# Designing a minibinder for a Streptomyces adenylyltransferase domain

The target is an aminoglycoside adenylyltransferase domain-containing protein from Streptomyces.

Target sequence: MIAASDTAKLLGAIRESVREHSDGEGHLADNRVLNGCRSVAFCCTQQWVAKRRAGRDVAAVSVEFRPLIEAAMQSFERPRSAAEPLPADAVREFLGWVGDRVEKAIGAAGA

Starting binder sequence: MIPEKFKKYIKNNIWDFAEVLIQYLKSKGKSDKRIQEIVTIIMLRWVAAKKNGSIDEEFVKEMEEILKKHLKQ

Backbone model:
Amino acid sequence: MIAASDTAKLLGAIRESVREHSDGEGHLADNRVLNGCRSVAFCCTQQWVAKRRAGRDVAAVSVEFRPLIEAAMQSFERPRSAAEPLPADAVREFLGWVGDRVEKAIGAAGA
Amino acid sequence: MIPEKFKKYIKNNIWDFAEVLIQYLKSKGKSDKRIQEIVTIIMLRWVAAKKNGSIDEEFVKEMEEILKKHLKQ
Repeated sequence: MIAASDTAKLLGAIRESVREHSDGEGHLADNRVLNGCRSVAFCCTQQWVAKRRAGRDVAAVSVEFRPLIEAAMQSFERPRSAAEPLPADAVREFLGWVGDRVEKAIGAAGA
Repeated sequence: MIPEKFKKYIKNNIWDFAEVLIQYLKSKGKSDKRIQEIVTIIMLRWVAAKKNGSIDEEFVKEMEEILKKHLKQ
């Protein structure tokens, strides 16, 4: 039970967080991808979803980004020598897509 | 009573802070529904404080009181 004006405030902060990490710095790229998944999940359900669940949920419905999200989850779940650098261009593309969804959600909350 | 890492993450982006908050509440045995309620309350206060540039010791005390109140249930 989140009022529309409160939802817009939370989405504004989520938009800021997506913009802050969208340059694909490379450091903690798996974290950025999974937080992108959490942002998409919030747009859809208005719930604060943990990284692993958000990754599974978005990968299940996004064929285009599924390989990237699965790589991010593998890196996150196996922090030992199994950590793998993620392609910076793919991360930037994904976060751009996330940003577009957040903008759409902000517009809908304002309606 | 709250983990020291909360103080580190309250100045980060919304998802870094949300992560430590969710994990803390899970460790306290809170249901998914209760976690959603508590996180939403705290995040609305956090967003307001961040907008005003006032994430400081008073915000930390406010968050601790919110958590203390809601962890009793």

All structures and binding effects described here are computed, and none has been measured.

## 1. Mutant A18S/D32E/E58K

Once A18S/D32E/E58K is made, the predicted interaction is preserved, so the starting design remains the baseline, the best design so far. In the binder's second helix, A18 only grazes target R38 and W48, whereas S18 hydrogen-bonds to R38 and rests against W48. Binder E32 and K58 add no firm contact.

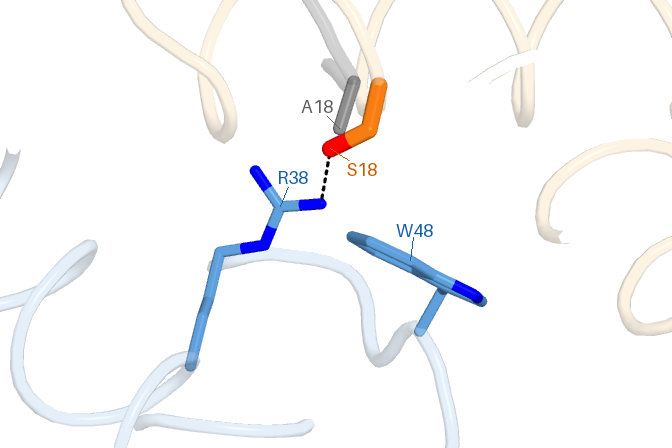
A18S near target R38 and W48, with the old side chain gray, the new one orange and target residues blue. Only one of the repeated predictions is pictured each time, with dashes for its possible hydrogen bonds; only those that persist from model to model count as bonds in the text.

## 2. Mutant L44Y

For the L44Y variant, predicted binding strength shrinks, and the replacement is dropped. Binder L44, in the third helix, lies against D6 and L10 of a target helix. Tyrosine keeps only the D6 contact, which suggests that an aliphatic side chain fits better beside the nonpolar L10.

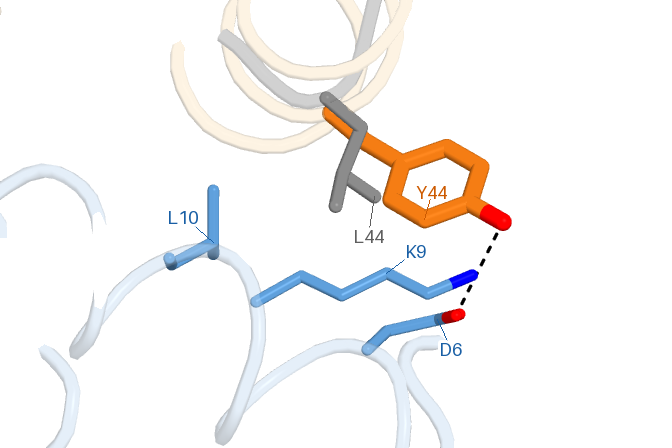
L44Y with target D6, K9 and L10.

## 3. Mutant E19Q/K26Y/W46Y

In the E19Q/K26Y/W46Y variant, modelled recognition of the target is intact, and the baseline stays. Binder Q19 trades the glutamate's salt bridge to target R38 for a hydrogen bond, so the charge may be dispensable here. Binder positions 26 and 46 have little or no target contact before or after.

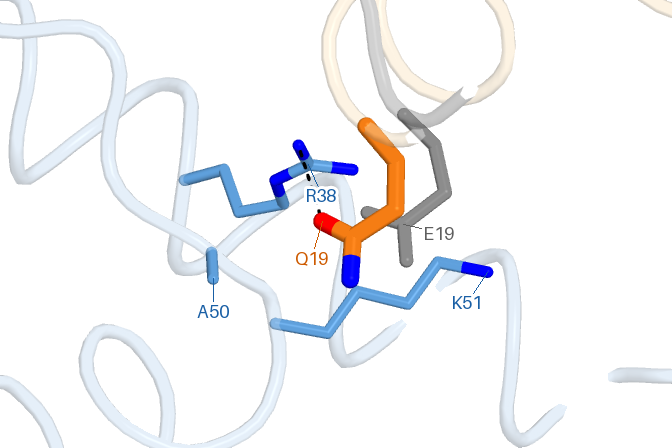
E19Q with target R38, A50 and K51.

## 4. Mutant W15S/V39M/V47H

With W15S/V39M/V47H, predicted binding deteriorates, and the set is discarded. Binder W15 spreads across target I14, N35, R38, S39, F42 and W48. Serine finds new hydrogen bonds but gives up most of that surface. Binder M39 still meets target W48, and H47 leans on target K9 and A13. Losing the large ring is a plausible cause, though it is not tested alone.

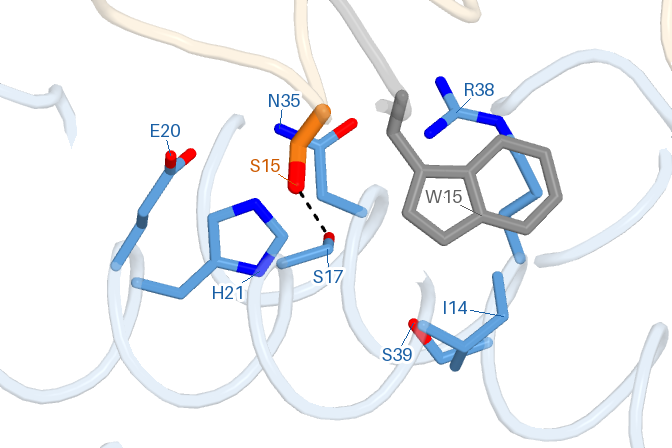
W15S with target I14, S17, H21, N35, R38 and S39.

## 5. Mutant I14L/D16L/L44I

I14L/D16L/L44I leaves the modelled complex about as stable as before and is not adopted. Binder L14 keeps its contact with target I14 and exchanges W48 for A13. Binder L16 loses the aspartate's faint contacts with target N31 and N35. Unlike tyrosine, isoleucine at binder 44 retains both target D6 and L10.

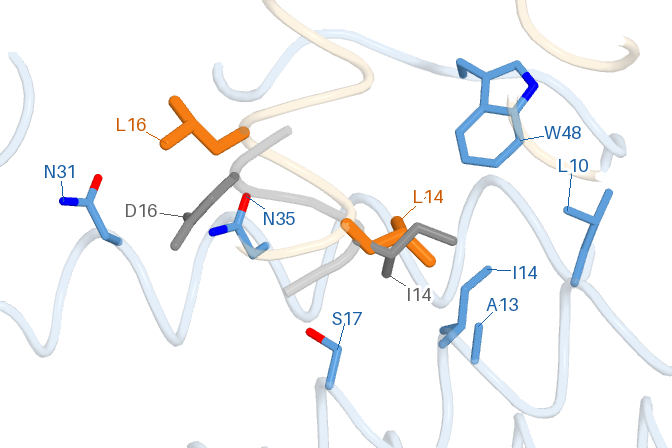
I14L and D16L with target A13, I14, N31, N35 and W48.

## 6. Mutant D16G/V39I/L44I

Once D16G/V39I/L44I is made, the computed interaction holds, and the baseline is unchanged. Binder I39 touches target W48 as valine does, and I44 again stands in for leucine. Glycine removes the side chain at binder 16, suggesting that the aspartate contributes little.

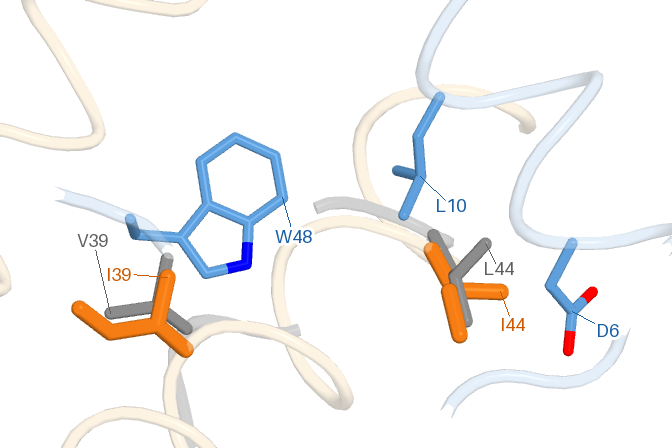
L44I and V39I with target D6, L10 and W48.

## 7. Mutant Q36W

For the Q36W variant, expected binding strength persists, so glutamine stays. Binder Q36 lies along Q47 and W48 of a target loop and hydrogen-bonds to the W48 backbone. Tryptophan covers the same residues, reaches target I2 and bonds to the Q46 backbone instead. Very different side chains can apparently grip this loop.

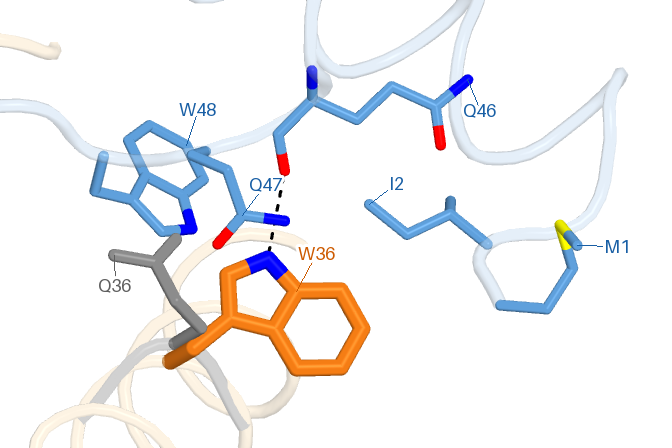
Q36W with target I2, Q46, Q47 and W48.

## 8. Mutant Q36E/M43Y/K50L

In the Q36E/M43Y/K50L variant, predicted recognition is far poorer, and the set is rejected. The model cannot place the binder reliably, so there are no new contacts to read. In the baseline, binder Q36 and M43 both touch target W48, while K50 only brushes target E16. Added charge or bulk beside W48 could be responsible.

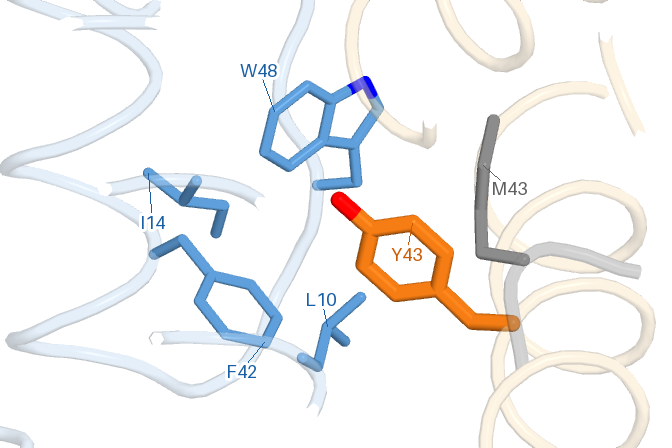
M43Y with target L10, I14, F42 and W48.

## 9. Mutant Q36V

With Q36V, predicted binding deteriorates, so the baseline stands. Valine hardly reaches target Q47 and W48 and has no side-chain group for hydrogen bonding. Since glutamine and tryptophan both serve, binder position 36 seems to need reach and a hydrogen bond to the loop backbone.

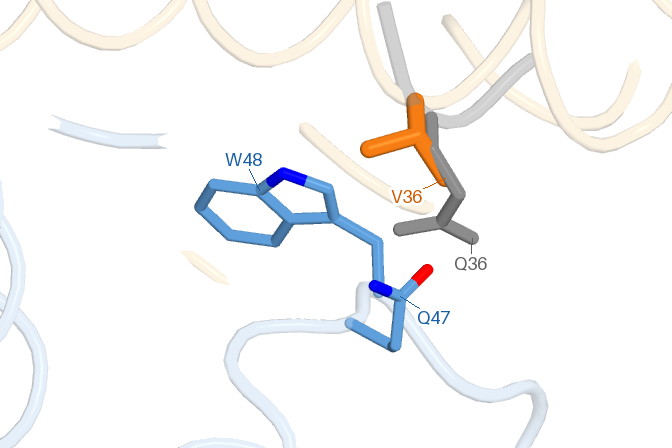
Q36V with target Q47 and W48.

## 10. Mutant I14L/A18S/K26E

I14L/A18S/K26E is predicted to stabilize the complex and becomes the baseline. Binder L14 adds target A13 to its contacts with I14 and W48. Binder S18 hydrogen-bonds to target R38 and meets W48, while position 26 stays off the interface. Nearby, binder E19 gains contacts with target A50 and K51, including a backbone hydrogen bond. I14L and A18S each appeared earlier in a neutral mutant, so no single replacement can take the credit.

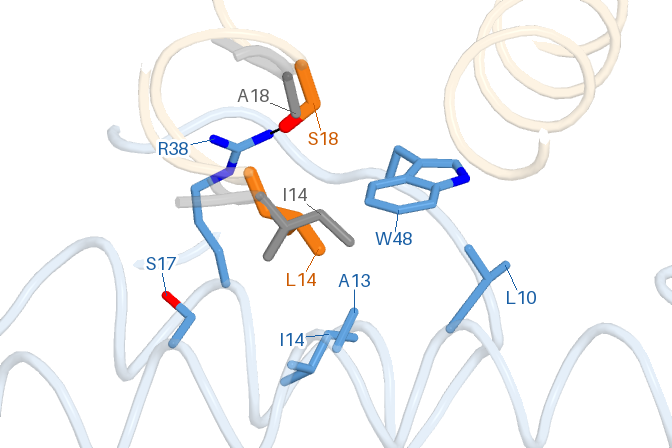
I14L and A18S with target A13, I14, R38 and W48.

## 11. Mutant Q23L

Once Q23L is made, the predicted interaction is strengthened, and this mutant becomes the baseline. Binder Q23 has no lasting target contact, and leucine only skims target A50. Its neighbor, binder I22, now also reaches target V49. The benefit may be indirect, through better seating of the second helix against this nonpolar loop.

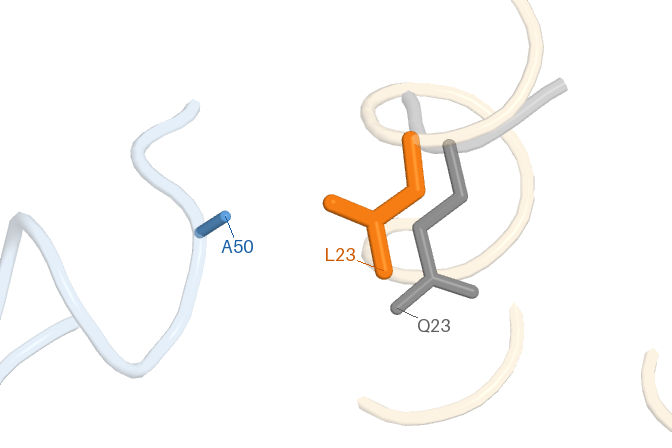
Q23L with target A50.

## 12. Mutant I22V/Q36D/T40H

For the I22V/Q36D/T40H variant, computed binding strength shrinks sharply, and the set is dropped. The shorter binder V22 keeps target W48 but loses V49 and A50. Binder D36 retains the backbone hydrogen bond to target W48 but no longer lies against it. Binder H40 replaces threonine's hydrogen bond to target W48 with one to the Q46 backbone. All these replacements alter the grip on one loop, and their effects cannot be separated.

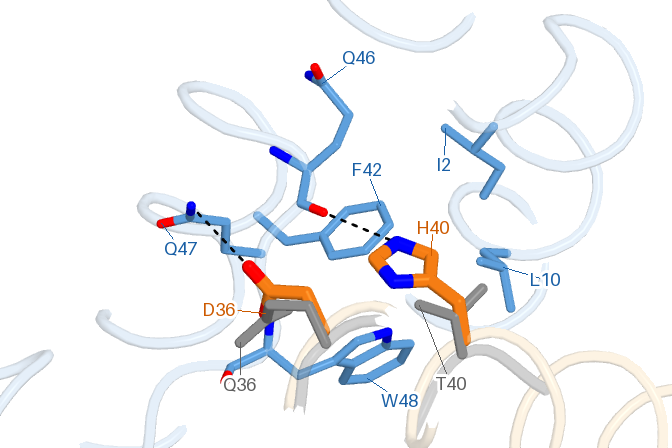
T40H and Q36D with target I2, Q46, Q47 and W48.

## 13. Mutant I22R

In the I22R variant, predicted recognition is far poorer, so isoleucine stays. Arginine keeps target A50, loses W48 and V49, and brings a positive charge close to target R38. The hydrogen bond from binder S18 to R38 also disappears. Lost hydrophobic contact and charge repulsion probably both contribute.

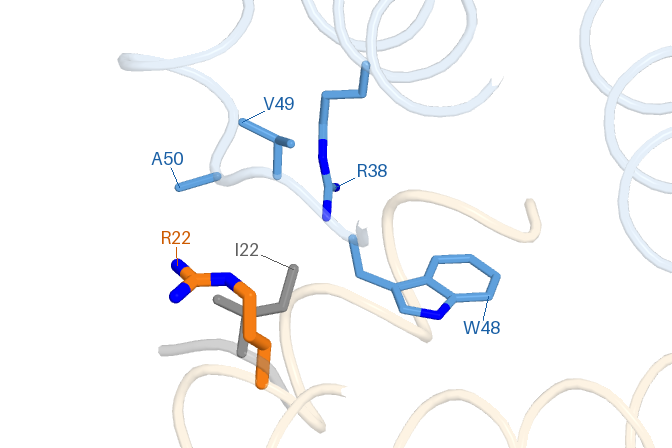
I22R with target R38, W48, V49 and A50.

## 14. Mutant I10A

With I10A, expected binding deteriorates, and the replacement is discarded. Neither side chain at this position in the binder's first helix holds a target contact, so the contacts offer no explanation. Isoleucine may support the binder's own fold.

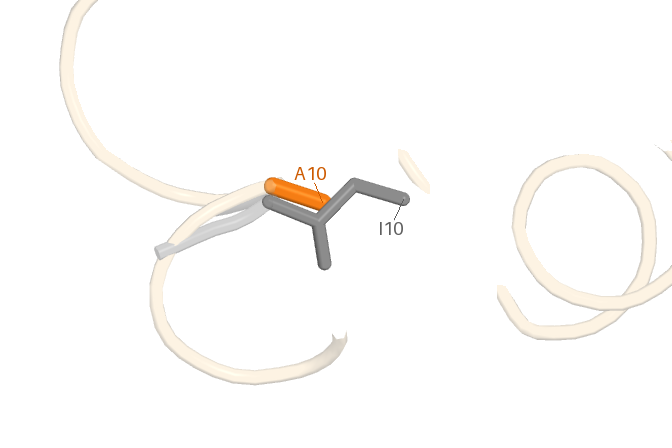
I10A, with no target residue close enough to be drawn.

## 15. Mutant V20I/D32E/L71I

V20I/D32E/L71I leaves the predicted stability of the complex about the same and is not adopted. Binder positions 20 and 71 make no lasting contact with the target. Binder E32 loses the salt bridge that D32 forms with target R53 in this baseline, suggesting that the pair matters little.

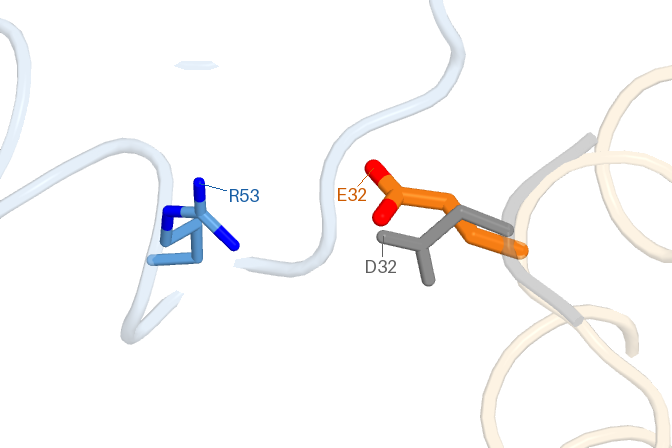
D32E with target R53.

## 16. Mutant L14A/M43Y/L44R

Once L14A/M43Y/L44R is made, the modelled interaction is severely undermined, and the set is rejected. Binder A14 loses leucine's contacts with target A13, I14 and W48. Binder Y43 keeps target W48 and adds L10 and A13, while R44 forms a salt bridge with target D6 but leaves L10. The new contacts apparently cannot make up for the lost leucines, although tyrosine itself may fit poorly.

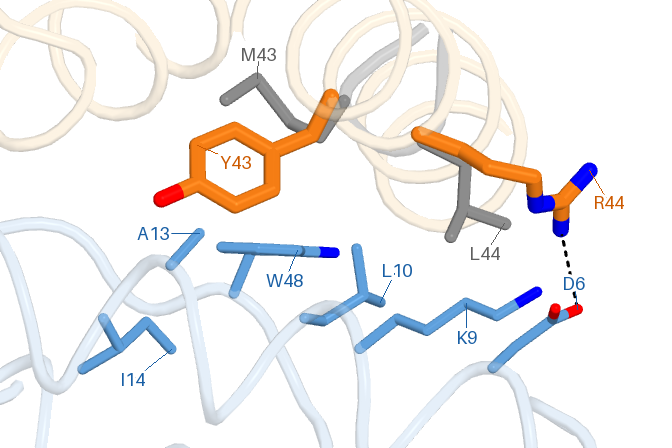
M43Y and L44R with target D6, L10, A13, I14 and W48.

## 17. Mutant W15Y/Y24F/H70L

For the W15Y/Y24F/H70L variant, predicted binding strength grows, making it the baseline. Binder Y15 lies against target S17 and N35, keeps a backbone hydrogen bond to R38 and bonds to S39, but gives up tryptophan's contacts with target I14 and W48. Binder F24 and L70, like their predecessors, have no lasting target contact. The contacts do not clearly explain the gain, which could arise within the binder.

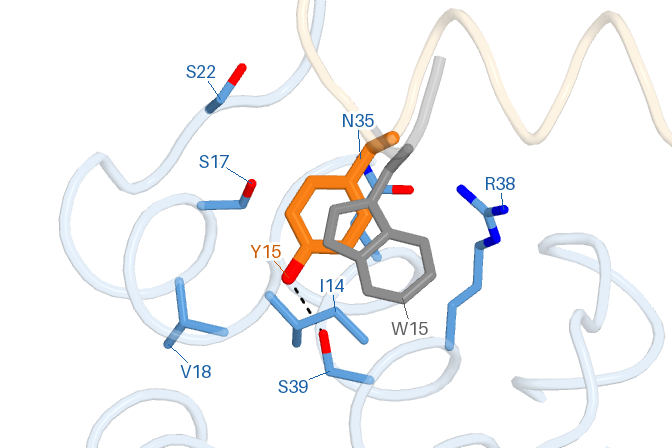
W15Y with target I14, S17, N35, R38 and S39.

## 18. Mutant Y9K/Y15W/K50R

In the Y9K/Y15W/K50R variant, computed recognition is intact, and the baseline stays. Binder W15 regains target I14 and hydrogen-bonds to S17 in place of S39. Binder K9 makes no contact, and R50 only brushes target E20. Either aromatic residue seems to serve at 15, which casts doubt on tyrosine as the source of the previous gain.

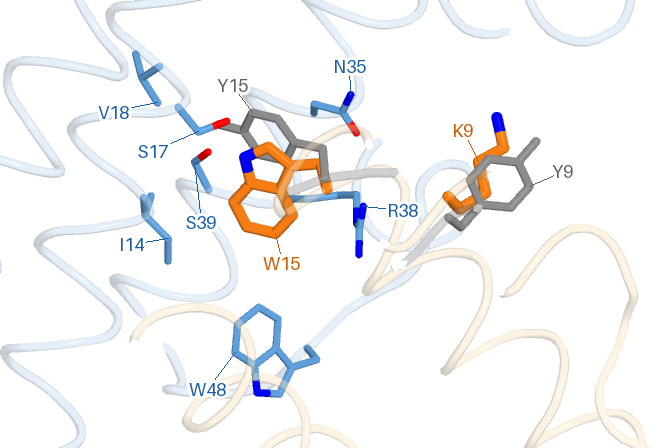
Y15W and Y9K with target I14, S17, N35, R38 and S39.

## 19. Mutant N13S/Y15Q/T40Y

With N13S/Y15Q/T40Y, predicted binding deteriorates, and the set is dropped. Binder S13 comes only marginally near target S17 and H21. Binder Q15 hydrogen-bonds to target R38 and S39 but lacks a ring. Binder Y40 touches target I2, L10, F42, Q46 and W48, yet loses threonine's hydrogen bond to W48. Either loss could matter, and a wider contact area evidently does not guarantee a better prediction.

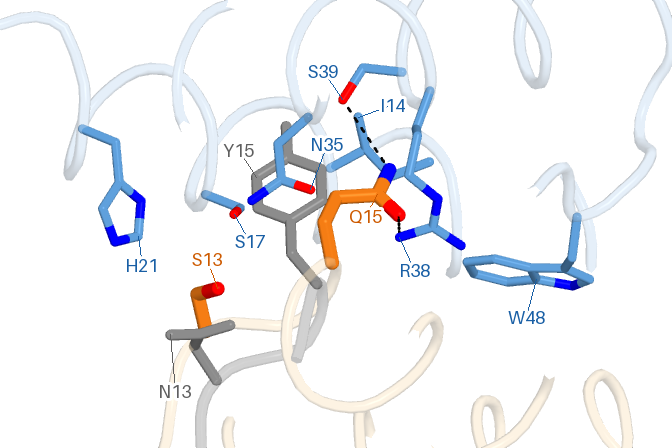
Y15Q and N13S with target S17, H21, N35, R38 and S39.

## The best design and what the target wants

The best design is mutant 17, which carries I14L/W15Y/A18S/Q23L/Y24F/K26E/H70L relative to the start. It is predicted to bind far better than the starting design, with a confidently modelled interface.

Final binder sequence: MIPEKFKKYIKNNLYDFSEVLILFLESKGKSDKRIQEIVTIIMLRWVAAKKNGSIDEEFVKEMEEILKKLLKQ

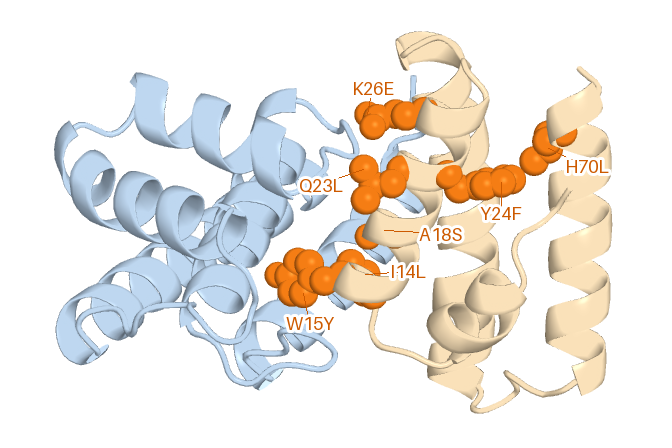
The whole final complex, with the target pale blue, the binder pale orange and side chains that differ from the start as orange spheres.

The predictions favor a binder whose second and third helices enclose the target loop around W48. Binder I22 supplies hydrophobic contact with W48, V49 and A50, helped by leucine at 23, while V39 and M43 also meet W48. Binder position 36 does best with a long, neutral side chain that hydrogen-bonds to the loop backbone. Threonine at 40, bonded to target W48, appears worth keeping.

On the target's helices, the predictions favor leucine or isoleucine at binder 14, against target I14, and at binder 44, against target D6 and L10. Tyrosine or tryptophan suits binder 15, beside target N35 and S39. Binder S18 and E19 provide polar partners for target R38, though neither is shown to be essential.

The clearest predicted penalties come from arginine at binder 22, valine at 36, tyrosine at 44 and alanine at 10, away from the interface. Acidic residues at 36, bulky rings at 40 or 43, alanine at 14, arginine at 44 and nonaromatic residues at 15 also warrant caution, although they appear only alongside other replacements.